The target is a nucleotidyltransferase domain-containing protein from Bacillota. Its binding site spans a helical surface and neighboring strands and loops, mixing hydrophobic side chains with lysines and a cluster of aspartates.

Target sequence: MYLDMCKLITKRIKNRNIHIADIKEDYIDNIISSADLCDQINRIILFGSAAEDRCTEQSDIDIAVFGSQTKSRMYASKGYKAFIQAVVSYGGAQDYDILYFDDRKTYSGGIMSDIQKGEVLYSRG

The binder is an 83-residue minibinder that meets this site mainly through its third and fourth helices.

Starting sequence: GALLNLLRAFLNRHGYREALKRLRRAARRARRLSPRERAMLRIAKLIIRSGRRQGLDEDEVVEIFADFYDIDEAERFFERILA

The two are predicted to dock like this:
Amino acid sequence: MYLDMCKLITKRIKNRNIHIADIKEDYIDNIISSADLCDQINRIILFGSAAEDRCTEQSDIDIAVFGSQTKSRMYASKGYKAFIQAVVSYGGAQDYDILYFDDRKTYSGGIMSDIQKGEVLYSRG
Amino acid sequence: GALLNLLRAFLNRHGYREALKRLRRAARRARRLSPRERAMLRIAKLIIRSGRRQGLDEDEVVEIFADFYDIDEAERFFERILA
């Protein structure tokens, strides 16, 4: 379809509204529901095209995961692996970019600027 | 062991960009892959792409991927699709 650009929709998450690409909503719902598989995930932020009005069917879904462990320990944990498997196994051929950040550290510049513009999908507590 | 290093040897030989390109080509042939093989391919693409963007070395990437799947199964699969 020549006019295959996405539209942003408003999605209510608990007590806040976020804006996400309509064509990615089901995948984003799965990310949110899968977050509880890992007790060490504190926040998940959607950024990139799926949080903007430039998303297409071929666009990746970019998320930043902030958690309570160092990167090495998080990647080795059963909970985080279960989260990753649940996310990437859902639906068809949707590609993801999932970045992990230790929530106890402070980050600035670079990709963090894009993440700061993003939408909070999940927040513990 | 020697089989444990297959993915690492591939990444060392080709680098992240070429590895992703080859994995994307393999994904377009997904109709002939089982559901388990397609999931394995998607996780491989995820781990390699995320590792590149977050500065993981090849050993870290291989260890992450190996923990999702049996090492021998993963090496046999990659040998077949990246040949």

All structures and binding effects described here are computed rather than measured. Each mutant is made from the best design so far and compared with it.

## Mutant 1: L46F

Evaluated for binding, L46F is predicted to hurt. The original leucine, on helix 3, rests against target I84, D97 and I98. With phenylalanine the complex cannot be modelled reliably, perhaps because the ring is too bulky for this space. Leucine stays.

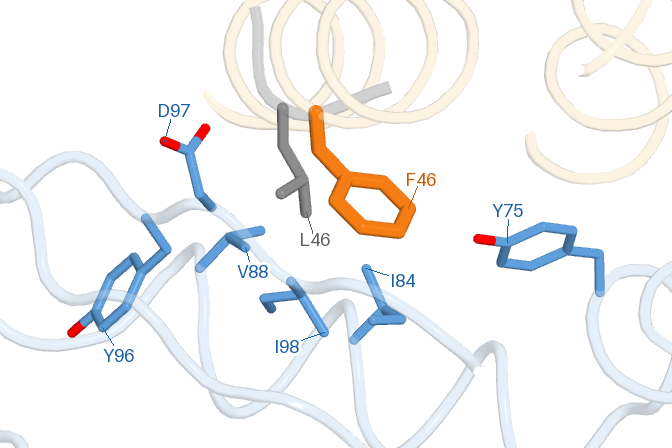
L46F near target I84, D97 and I98, with the old side chain gray, the new one orange and target residues blue. Here and below, any dashes link polar atoms that lie close in one sampled model; some don't hold up in repeat predictions, and the text doesn't count them.

## Mutant 2: K45E

K45E makes the binder bind worse in the prediction. K45, on helix 3, forms a salt bridge with target D95. Glutamate would bring like charges together, which may explain why no dependable binding mode emerges. Lysine stays.

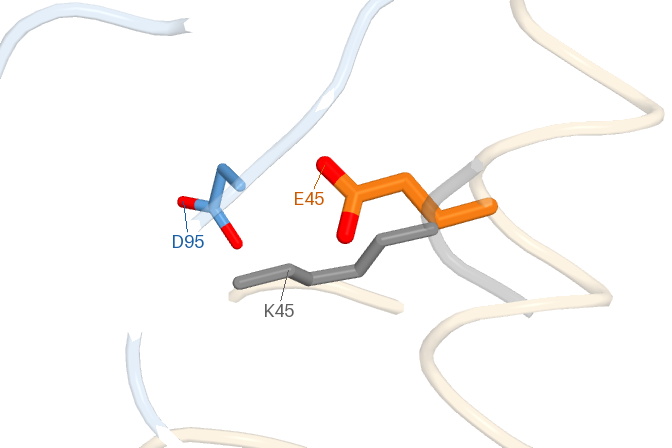
K45E beside target D95.

## Mutant 3: S50A and F68M

The computed effect of S50A with F68M is favorable. On helix 3, alanine gives up serine's hydrogen bond to the target I98 backbone and only grazes Y75 and I98. On helix 4, phenylalanine lay against target K81, I84 and Q85, while methionine keeps just Q85. These sparser contacts do not explain the gain, and neither swap can be credited alone. Both are carried forward.

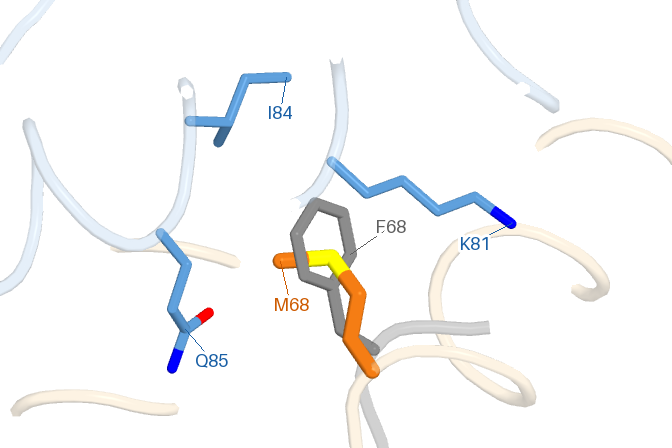
F68M with target K81, I84 and Q85.

## Mutant 4: R49I

For predicted binding, R49I is very harmful. R49, on helix 3, makes a salt bridge with target D60 and a hydrogen bond to the Y96 backbone. Isoleucine can supply neither, a likely reason the mutant has no credible bound structure. The swap is dropped.

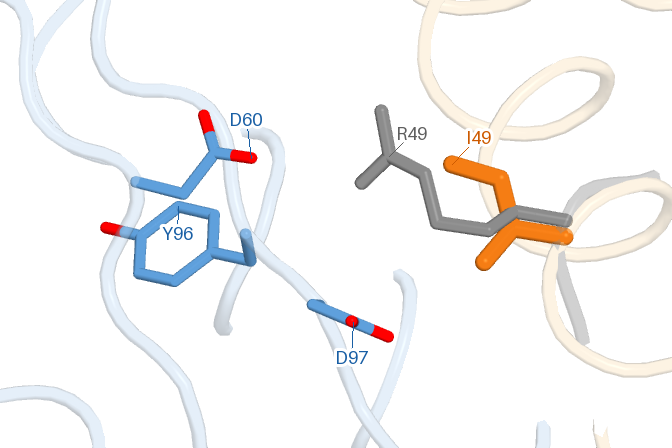
R49I with target D60, Y96 and D97.

## Mutant 5: Q54Y and E63R

Together, Q54Y and E63R are expected to weaken binding greatly. Q54, on helix 3, hydrogen-bonds with target K71, Y75 and the Y100 backbone and lies against L99 and Y100. Binder E63, on helix 4, only brushes target K81. The mutant cannot be placed with confidence. Losing the glutamine's network is a plausible cause, though the swaps are not separated. Neither is kept.

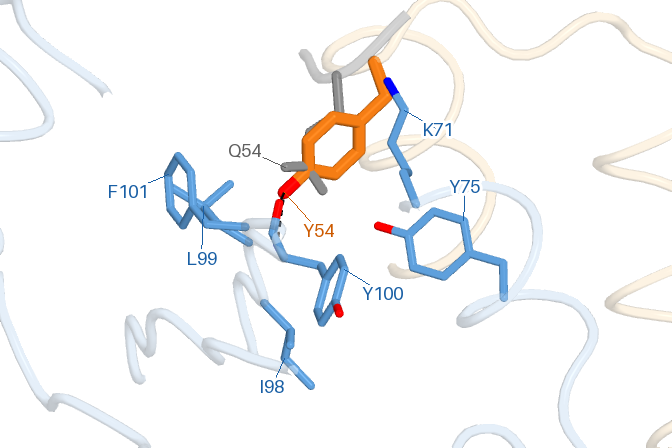
Q54Y among target K71, Y75, L99 and Y100.

## Mutant 6: A50I and M68I

The predicted effect of A50I with M68I is essentially null. Binder I50 reaches target Y75 more fully than alanine does, I68 keeps methionine's contact with target Q85, and binder R42 gains contact with target A93. Added packing need not bring an advantage, and A50 and M68 remain.

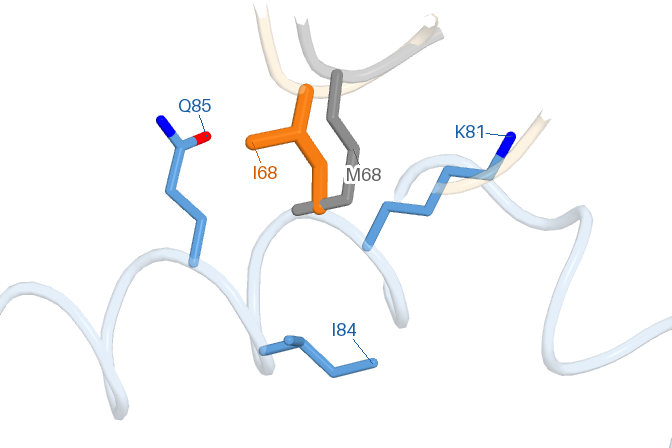
M68I with target K81, I84 and Q85.

## Mutant 7: D67L

When binding is modelled for D67L, the swap helps. The aspartate on helix 4 formed a salt bridge with target K81. Leucine instead lies against target S72 and Y75, while its backbone hydrogen-bonds to K81.

The interface also shifts. Binder R42 and I43 gain packing with target V88 and I84, respectively, and binder R53 gains a salt bridge to target D62. Binder Q54 loses its hydrogen bonds to target K71 and Y75 and its packing against Y100. Nonpolar contact with the tyrosine, together with these adjustments, appears to outweigh the losses. D67L is carried forward.

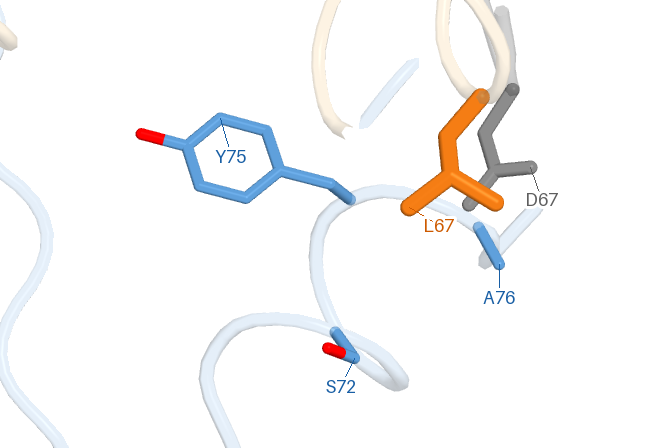
D67L near target S72, Y75 and A76, with the old binder laid onto the new pose.

## Mutant 8: R53K and I64K

R53K and I64K make the binder bind far worse in the model, leaving no trustworthy complex. R53, on helix 3, bridges target D62 and D97 and touches L99, while I64, on helix 4, rests on target Y75. Lysine may span the two acids less well than arginine's broad guanidinium group, and at 64 it puts charge into a nonpolar contact. Either could be responsible, and both are dropped.

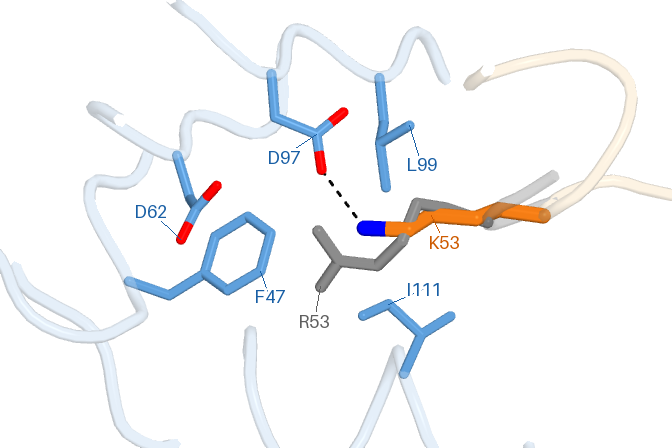
R53K with target D62, D97 and L99.

## Mutant 9: E63Y

The predicted effect of E63Y is detrimental. In the best design so far, binder E63 hydrogen-bonds to target S72, which tyrosine scarcely contacts. The ring seems to offer nothing in exchange for that bond, and glutamate stays.

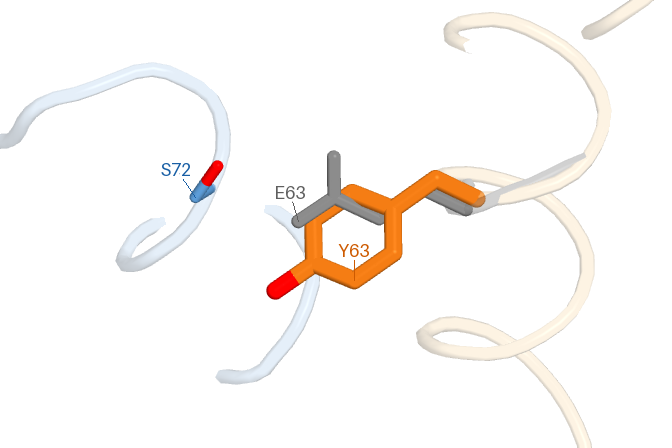
E63Y beside target S72.

## Mutant 10: E63H and M68K

For computed binding, E63H with M68K is very harmful, and the binder's placement becomes uncertain. The swaps remove the glutamate bonded to target S72 and a methionine that now sits against target Y75 and I84. Burying lysine there is probably costly, although its share of the damage is unknown. Neither swap is kept.

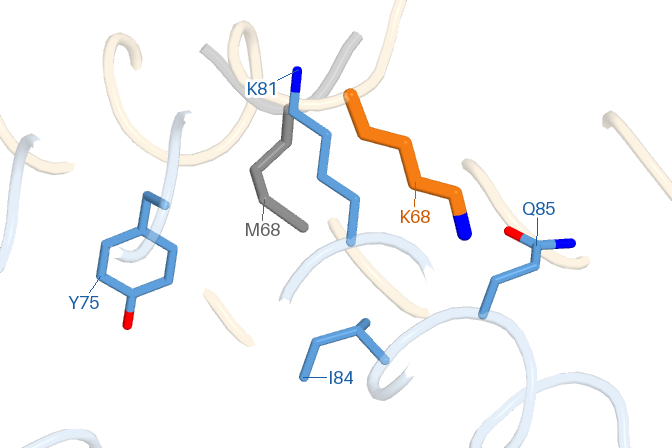
M68K near target Y75, K81, I84 and Q85, with the mutant laid onto the earlier design's pose.

## Mutant 11: R49K

R49K is expected to improve binding. Lysine preserves arginine's salt bridge to target D60, its hydrogen bond to the Y96 backbone and its packing against D97, but gives up the contacts arginine now makes with D95. Set beside R49I, this suggests that positive charge matters here. The contacts do not show why lysine outperforms arginine. R49K is carried forward.

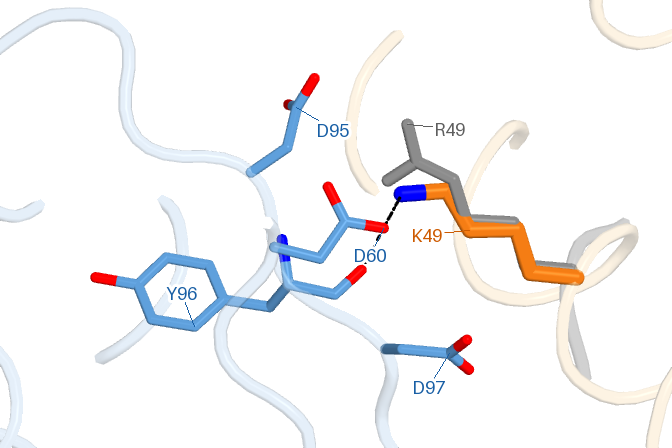
R49K with target D60, D95, Y96 and D97.

## Mutant 12: R42V and K49N

The prediction for R42V with K49N is unfavorable. On helix 3, valine still touches target V88 but lacks arginine's hydrogen bonds to the V88 and G92 backbone. Asparagine replaces lysine's contacts, including the salt bridge to target D60, with a hydrogen bond to target D97, against which binder R53 no longer packs. Each swap sacrifices polar interactions, so either may contribute. Both are dropped.

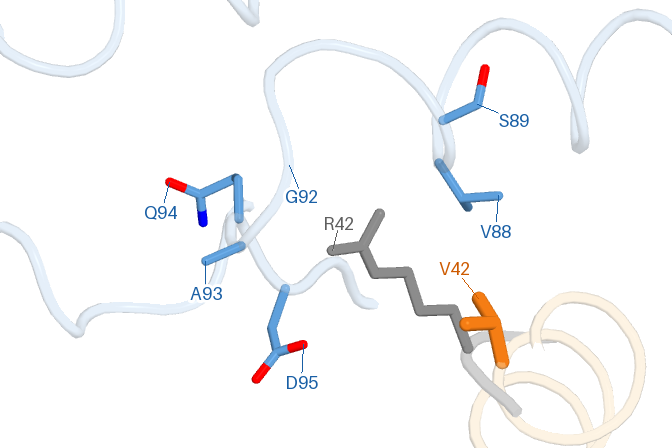
R42V near target V88, G92 and their neighbors.

## Mutant 13: A39N and I64L

Evaluated together, A39N and I64L hurt predicted binding. Position 39, on helix 3, only skims target Q85, V88 and S89 with either side chain. Binder L64 keeps the contact with target Y75 and adds K71, while binder L46 and M68 gain target V88 and K81, respectively. These added contacts leave the decline unexplained. Neither swap is kept.

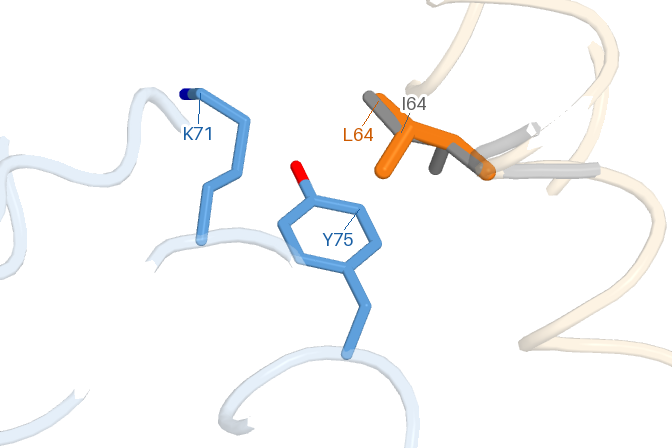
I64L with target K71 and Y75.

## Mutant 14: L46I

L46I makes the binder bind better in the prediction. Leucine at this stage packs against target I98, whereas isoleucine reaches both Y96 and I98, although binder R53 loses contact with target L99. Considered alongside L46F, this suggests a space that suits a compact, branched aliphatic shape. L46I is carried forward.

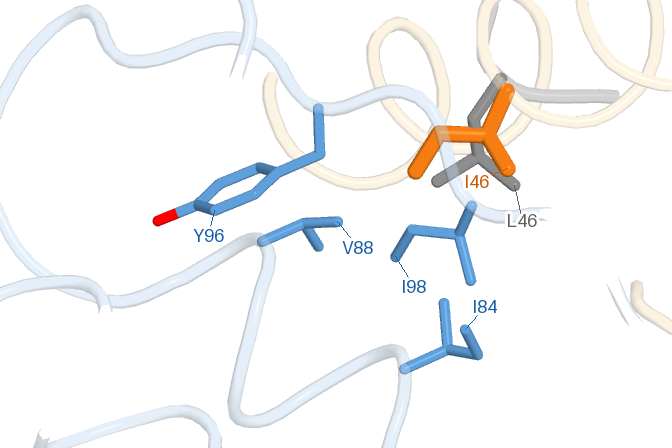
L46I among target I84, V88, Y96 and I98.

## Mutant 15: I64T

I64T is expected to leave binding about as it is. Threonine rests on target Y75 as isoleucine does. Both branch at the beta carbon, and that shared shape may be enough for this contact. Isoleucine stays.

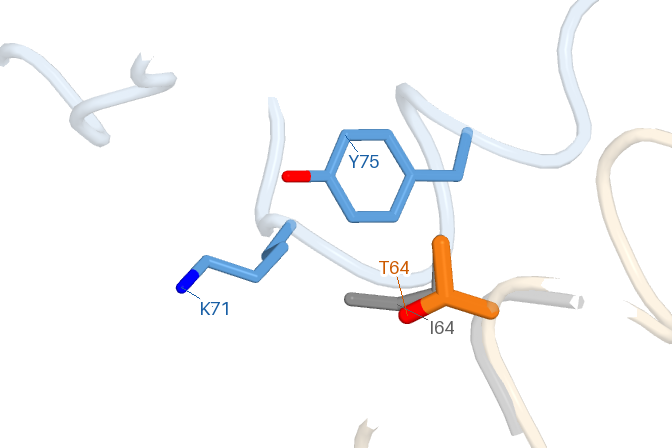
I64T with target K71 and Y75.

## Mutant 16: L56Q

The modelled effect of L56Q is detrimental. Leucine, in the loop between helices 3 and 4, makes only glancing contact with target K71. Glutamine hydrogen-bonds to that lysine, and binder R53 regains target L99, so the contacts do not account for the result. An exposed hydrogen bond may earn little in competition with water. Leucine stays.

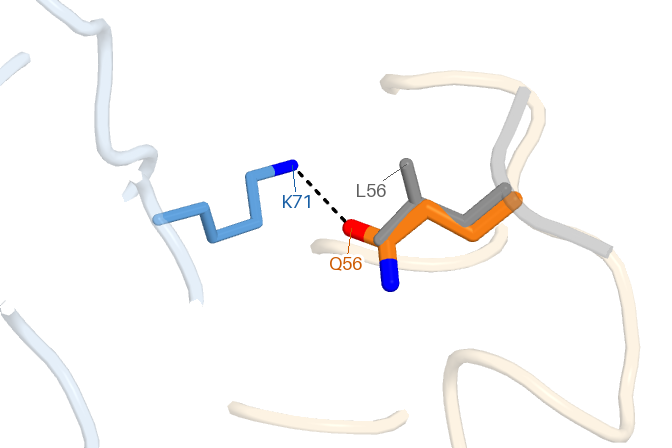
L56Q beside target K71.

## The resulting design

The best design overall carries L46I, R49K, S50A, D67L and F68M. It has a confidently modelled interface and is predicted to bind far better than the starting design.

Final sequence: GALLNLLRAFLNRHGYREALKRLRRAARRARRLSPRERAMLRIAKIIIKAGRRQGLDEDEVVEIFALMYDIDEAERFFERILA

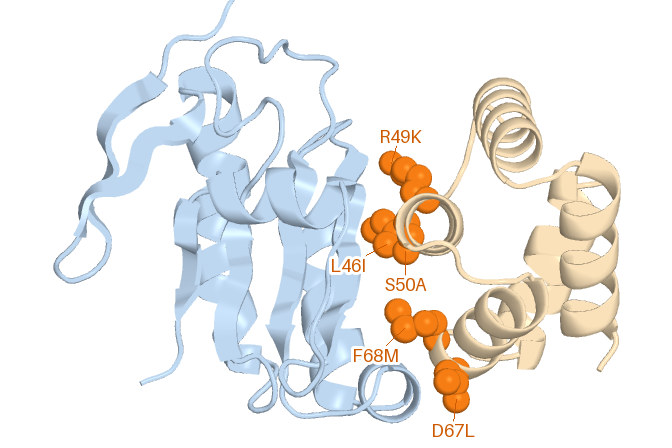
The final complex, with the target pale blue, the binder pale orange and side chains that differ from the start as orange spheres.

On binder helix 3, the predictions favor positive charges facing the target's aspartates: K45 for D95, K49 for D60, and R53 for D62 and D97. They also favor hydrogen-bonding side chains, R42 and Q54, that reach the target backbone. Branched aliphatic residues complete this face, with I43 against target I84 and V88, and I46 against target Y96 and I98.

On binder helix 4, the predictions favor uncharged packing around target Y75, supplied by L67, M68 and either isoleucine or threonine at 64, with glutamate retained at 63. They argue against phenylalanine at 46, an acid at 45, loss of charge at 49, tyrosine at 63 and glutamine at 56. Lysine at 53, 64 or 68, tyrosine at 54 and valine at 42 also look risky, though that evidence comes only from paired swaps.